User: The target is a polymerase beta nucleotidyltransferase domain-containing protein from Heliobacterium.

Target sequence: MDFYEIKEKSEPILKKYGIVRAYMFGSFARGEQKETSDVDLLIEYGGSKEKLSLFSFVELKEKLEESLQRKVDLTTEMGLTERIRNNVLRDRKLIFDLHEAFTHGNDQ

Starting binder: SEEEEELEELKEEAEELMKEIRELYEEAMKKYSGSPEDRRKRRMAEKAFEYVKKRYERLREEKEYRSLVLFLNNVVEQFRKFL

In silico complex, binder last:
């Protein structure tokens, strides 16, 4: 499973849960993934509620894991620790942006 | 030092919060025990608690105790609303 397959399978699920931007980071973003590697995603919620609830977050994680058939580690920017923040921001690759998705789709 | 003492207090607070979360989780397992809808709520509580345990250990390992306490306080609030 590569970057583009993860992007394709995750987009409809992310959109359904009110995610407006998502990045992949970690081993998959660096091309260093192994068969057992988790998919690491950084998500940005833009739904009408104040924030994504713990239970909706876990449901989203479960749906992504079902689609990608592997473990998914979801993180929000507020959930990033100081120790890993710089590494995540350096390694991340955009996989979903609600505004860019509309623009890209219209441009073909 | 005062900083080291503060970090130890945050670690102890996190441990206390985690005990409370386990109790709330166990209460949810007892409360949601019968109907098909209860099974869905049980499954949600189980998955949420699994996520909380994993994140608790990760933040402890990274010594991110302030972030850990903030996270666990939110988890307690969420589980109380869930019940």

Expert: All structures and binding changes discussed here are computational predictions, not observations.

User: The first trial combines M44F, K47W and E62Y. Binder Met44 touches target Phe55 and Glu59, Lys47 touches target Val58, and binder Glu62 meets target Arg83 and hydrogen-bonds to Thr81. Could these substitutions weaken the interaction?

Expert: Yes, predicted binding falls sharply, so the start remains the working design. No reliable complex emerges, and no single substitution can be blamed.

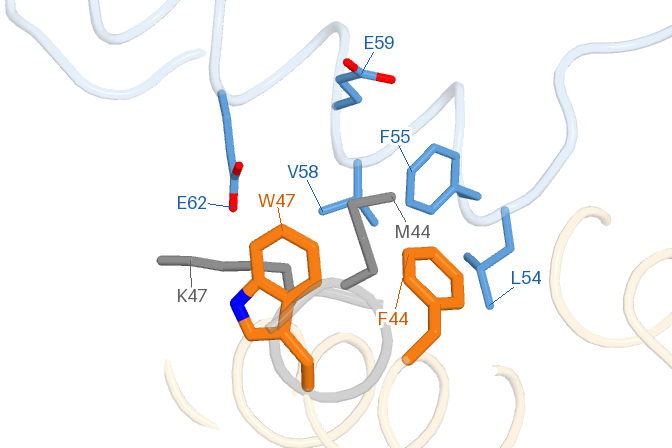
M44F and K47W near target Phe55, Val58 and Glu59, with old side chains gray, new ones orange and target residues blue. Throughout, dashed lines are the polar contacts of just the one model drawn; the description keeps to bonds found in a majority of the models.

User: Binder Tyr51 rests against target Leu54 and Phe57. Can you tell me whether Y51W damages the interface?

Expert: Yes, predicted binding suffers, so Tyr51 stays. The variant's placement is uncertain, but the larger indole may not fit this hydrophobic patch.

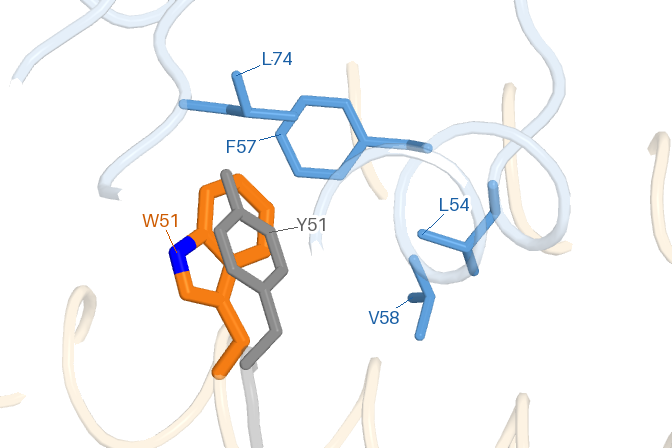
Y51W beside target Leu54, Phe57 and Val58.

User: Is it correct that E62K, replacing the binder glutamate beside target Thr81 and Arg83, outperforms the working design?

Expert: No, it is predicted to underperform and is dropped. There is no dependable structure to inspect, though lysine would plausibly repel Arg83.

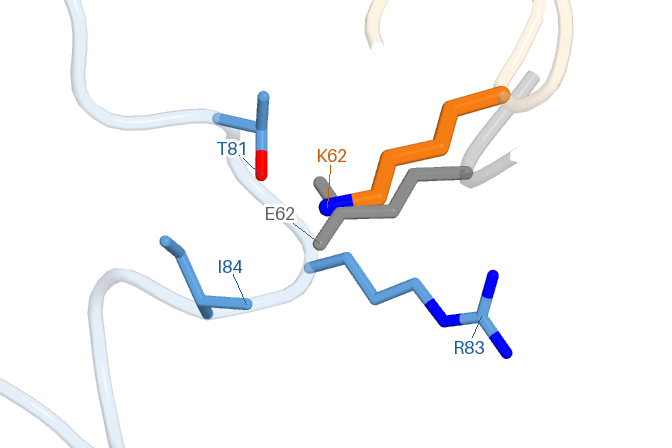
E62K near target Thr81 and Arg83.

User: Binder Lys47 touches target Val58, Arg58 forms a salt bridge with target Asp73, and Gln78 lies against target Leu54 and Phe55. Could K47W, R58K and Q78F together weaken the interaction?

Expert: Yes, they likely weaken it greatly, and none is kept. The binding mode is unresolved. Both combinations containing K47W fare badly, but neither isolates it.

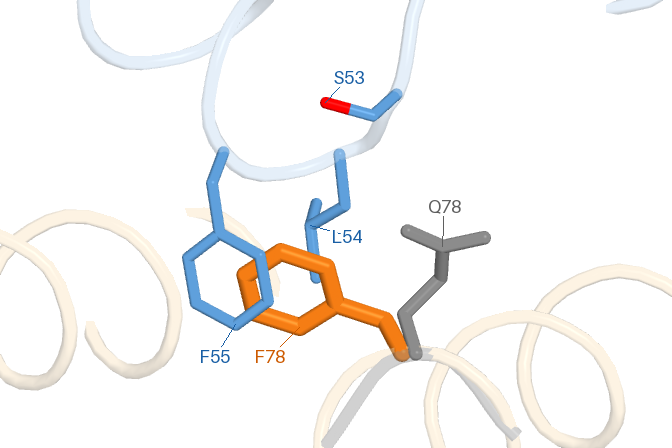
Q78F, overlaid on the earlier design's pose, with target Ser53, Leu54 and Phe55.

User: Does Q78W alone, replacing that glutamine by target Leu54 and Phe55, damage the interface?

Expert: Yes, predicted binding suffers badly, so Gln78 stays. The model cannot settle on a complex. Perhaps the site has no room for a bulky ring, despite its hydrophobic neighbors.

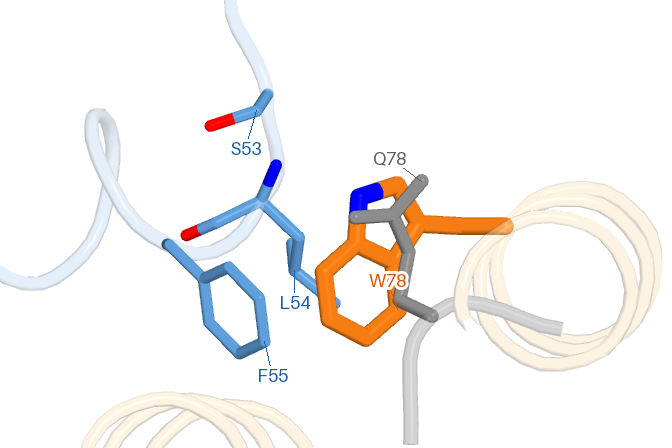
Q78W beside target Ser53, Leu54 and Phe55.

User: Binder Asn74 only grazes target Lys51. Is it correct that N74E outperforms the working design?

Expert: Correct, by a large predicted margin, and it is carried forward. Glu74 forms a salt bridge with Lys51, probably because it adds both reach and opposite charge. Binder Lys47 also pairs with target Glu62, and Gln78 hydrogen-bonds to the target's Leu54 backbone, while contacts with target Glu59 and Thr81 are lost.

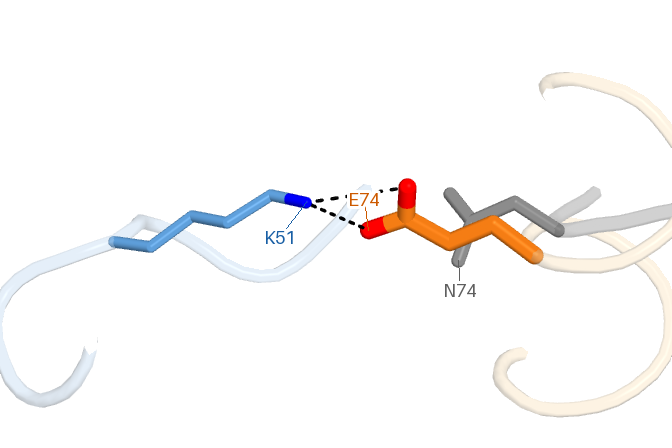
N74E next to target Lys51.

User: Binder Leu59 has only slight contact with target Thr81. Could L59F weaken the interaction?

Expert: Unlikely; it should strengthen it, and it joins the working design. Phe59 lies across target Gly79, Leu80 and Thr81, apparently covering surface that leucine cannot reach. Binder Arg55 moves its backbone hydrogen bond from target Gly79 to Met78, and binder Glu64 gains one to target Glu82.

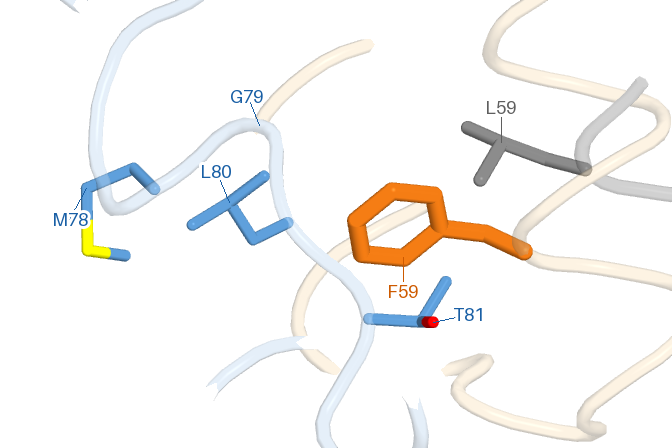
L59F with target Gly79, Leu80 and Thr81.

User: Binder Arg55 now bonds to the backbone of target Met78. Can you tell whether R55E damages the interface?

Expert: Yes, predicted binding suffers severely, so Arg55 stays. Glu55 makes no lasting target contact, although binder Arg58 picks up the Gly79 backbone. A shorter, negative side chain probably suits these backbone carbonyls poorly.

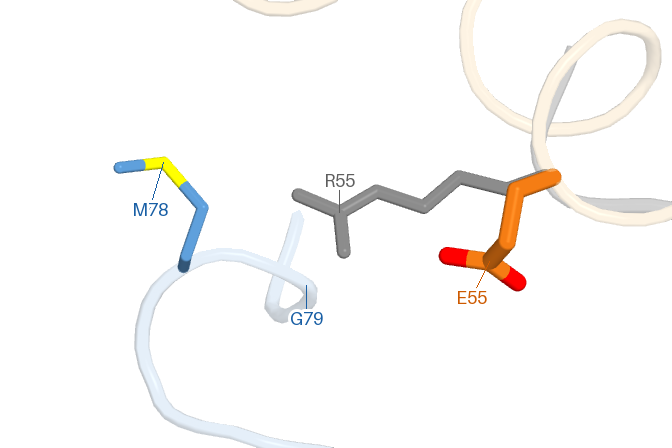
R55E near target Met78 and Gly79.

User: Is it correct that Y51H, replacing the binder tyrosine on target Leu54 and Phe57, outperforms the working design?

Expert: No, predicted performance is on par, and it is not adopted. His51 keeps Phe57 but leaves Leu54, so a smaller ring seems tolerated where tryptophan is not. Binder Met44 regains target Glu59, and Arg55 loses its Met78 bond, suggesting that this bond alone does not explain arginine's value.

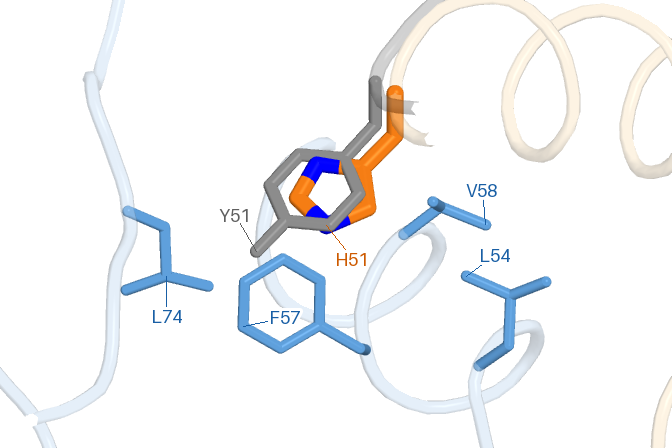
Y51H beside target Leu54 and Phe57.

User: Binder Met44 and Phe82 both touch target Phe55, and Arg55 bonds to target Met78. Could M44L, R55I and F82L together weaken the interaction?

Expert: Yes, they likely weaken it and are discarded. Leu44 shifts to target Val58 and Glu59, Leu82 still meets Phe55, and Ile55 hardly reaches Gly79. Binder Val52 loses target Leu54, and new contacts from binder Arg58 and Phe71 seemingly cannot compensate. Losing arginine's reach may contribute, but this trial cannot separate the causes.

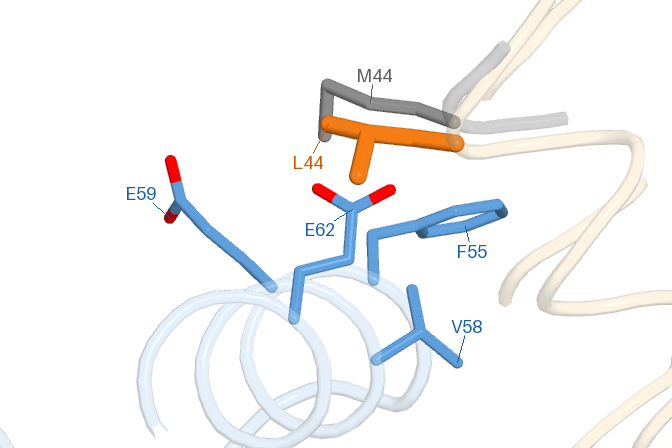
M44L with target Phe55, Val58 and Glu59.

User: Does M44L by itself, replacing the methionine on target Phe55, damage the interface?

Expert: No, predicted binding holds, though without a gain Met44 stays. Leu44 touches target Glu59 instead, apparently an even trade. That points toward R55I, F82L or the combination as the source of the previous loss.

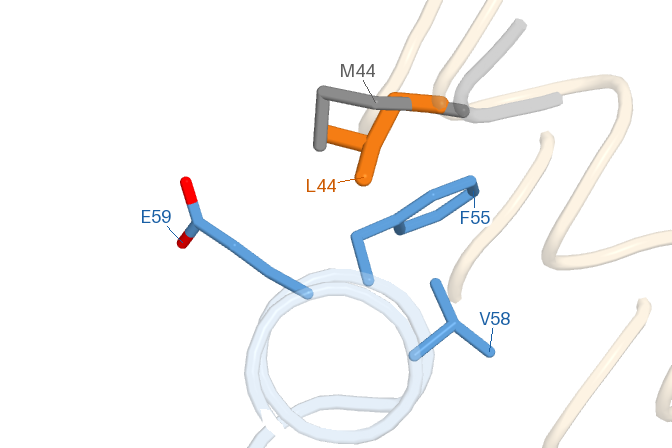
M44L near target Phe55 and Glu59.

User: Binder Glu64, in a loop, touches target Thr81 and Glu82 and hydrogen-bonds to the Glu82 backbone, despite their like charges. Is it correct that E64T outperforms the working design?

Expert: No, it is predicted to underperform badly and is rejected. Thr64 has no persistent contact, and binder Phe59 loses target Gly79, although binder Glu62 takes over the backbone bond. Glutamate's reach probably matters more than the repulsion.

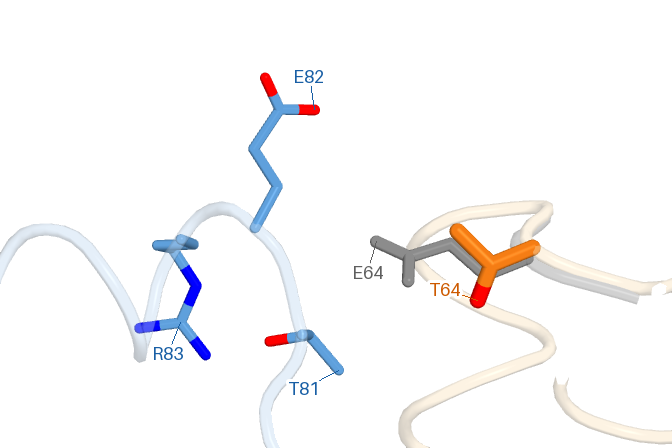
E64T near target Thr81 and Glu82.

User: Binder Phe79 sits against target Leu54 and Phe55. Could F79Y weaken the interaction?

Expert: Unlikely; predicted binding stays similar, and Phe79 is retained. Tyr79 touches the same residues, so the ring seems to do the work and the hydroxyl adds little.

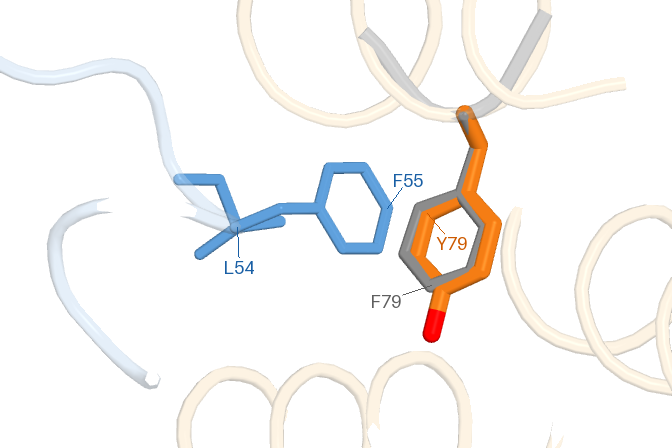
F79Y against target Leu54 and Phe55.

User: Binder Phe59 covers target Gly79, Leu80 and Thr81. Can you tell whether F59R damages the interface?

Expert: Yes, predicted binding suffers greatly, so Phe59 stays. No trustworthy arrangement emerges. With phenylalanine also ahead of leucine, the site seems to favor a broad nonpolar face over a flexible, charged chain.

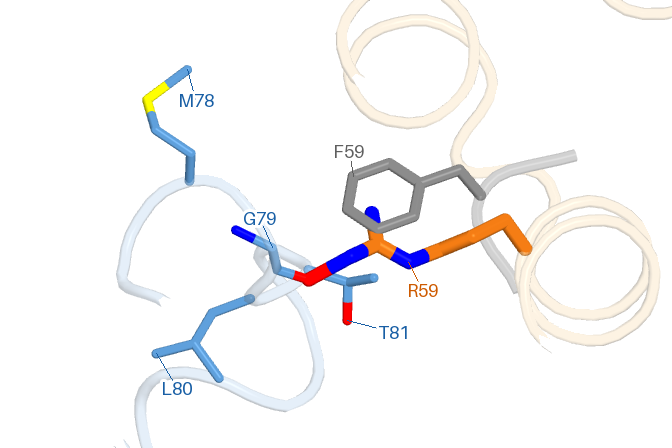
F59R near target Gly79, Leu80 and Thr81.

User: Binder Lys47 leans on target Val58. Is it correct that K47V outperforms the working design?

Expert: No, it is predicted to underperform and is set aside. Val47 still touches Val58, but binder Gln78 loses its bond to the target's Leu54 backbone. The local contacts do not explain this; valine's short, branched shape may suit the helix poorly.

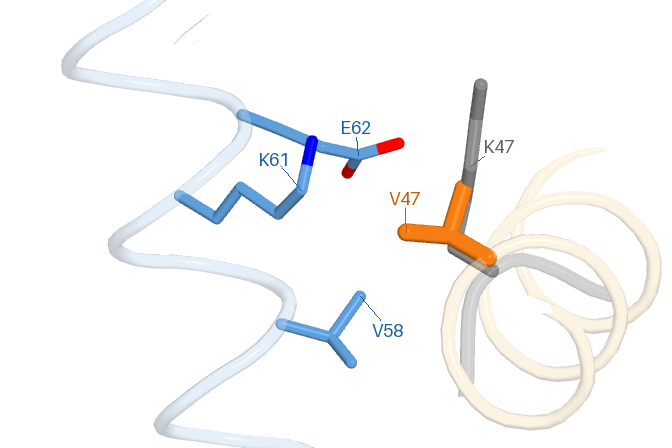
K47V beside target Val58 and Glu62.

User: Binder Arg58 makes a salt bridge with target Asp73. Could R58Y weaken the interaction?

Expert: Yes, it likely weakens it, so Arg58 stays. Tyr58 touches and hydrogen-bonds to target Thr81, and binder Arg55 switches back to target Gly79. However, the salt bridge disappears and binder Lys54 nears the like-charged target Lys71, which probably outweighs the new contacts.

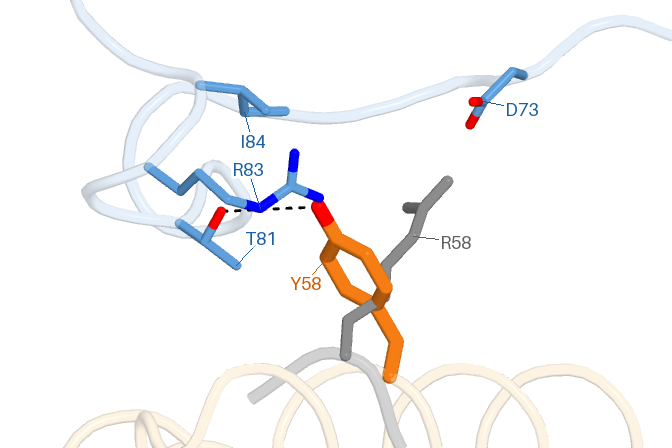
R58Y with target Asp73 and Thr81.

User: Binder Lys47 touches target Val58, Tyr51 touches target Leu54 and Phe57, and Gln78 meets target Ser53 and Leu54, bonding to the latter's backbone. Do K47M, Y51H and Q78E together damage the interface?

Expert: No, they likely benefit binding, and all are kept. Met47 spans target Val58 and Glu62, His51 touches Phe57 and Val58, and Glu78 preserves glutamine's contacts, while binder Arg55 loses its Met78 bond. Methionine's long nonpolar chain may suit Val58, but Y51H alone is neutral and the others are never isolated, so credit goes to the combination.

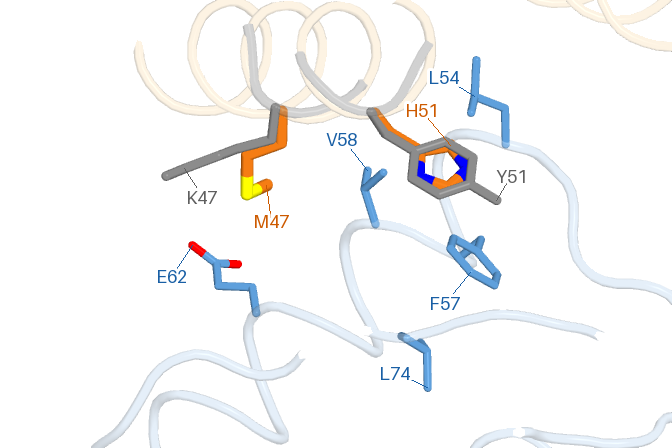
Y51H and K47M with target Phe57, Val58 and Glu62.

User: Which design is best overall?

Expert: The one carrying K47M, Y51H, L59F, N74E and Q78E. It has a confidently modelled interface and is predicted to bind far better than the start.

Final binder: SEEEEELEELKEEAEELMKEIRELYEEAMKKYSGSPEDRRKRRMAEMAFEHVKKRYERFREEKEYRSLVLFLNEVVEEFRKFL

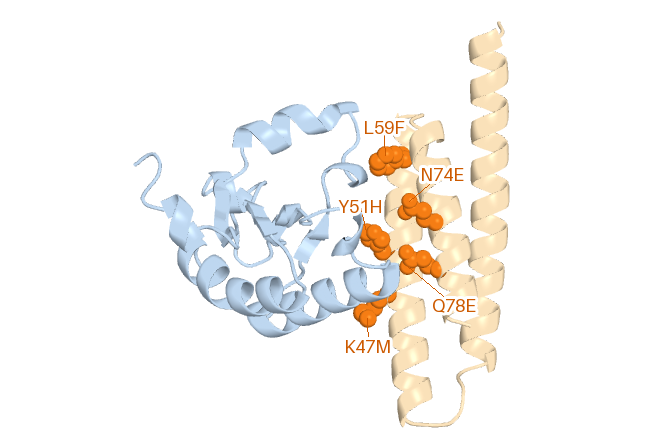
The final complex, with the target pale blue, the binder pale orange and side chains that differ from the start as orange spheres.

User: What does this target want from a binder?

Expert: The predictions favor mostly nonpolar cover for target Leu54, Phe55, Phe57 and Val58, supplied by binder Met44, Met47, Ala48, Val52, Val75, Phe79 and Phe82, with histidine or tyrosine at 51. Leucine at 44 and tyrosine at 79 are tolerated. Binder position 78 suits glutamine or glutamate, which can bond to the target's Leu54 backbone.

Along target Gly79 to Arg83, they favor phenylalanine at binder position 59, arginines at 55 and 58, and glutamates at 62 and 64. Complementary charges complete the final model: binder Glu74 with target Lys51, binder Arg40 and Arg43 with target Glu62, and binder Lys54, in place of Arg58, with target Asp73.

At binder positions, they argue against tryptophan at 51 or 78, valine at 47, threonine at 64, tyrosine at 58, arginine at 59, and charge reversal at 55 or 62.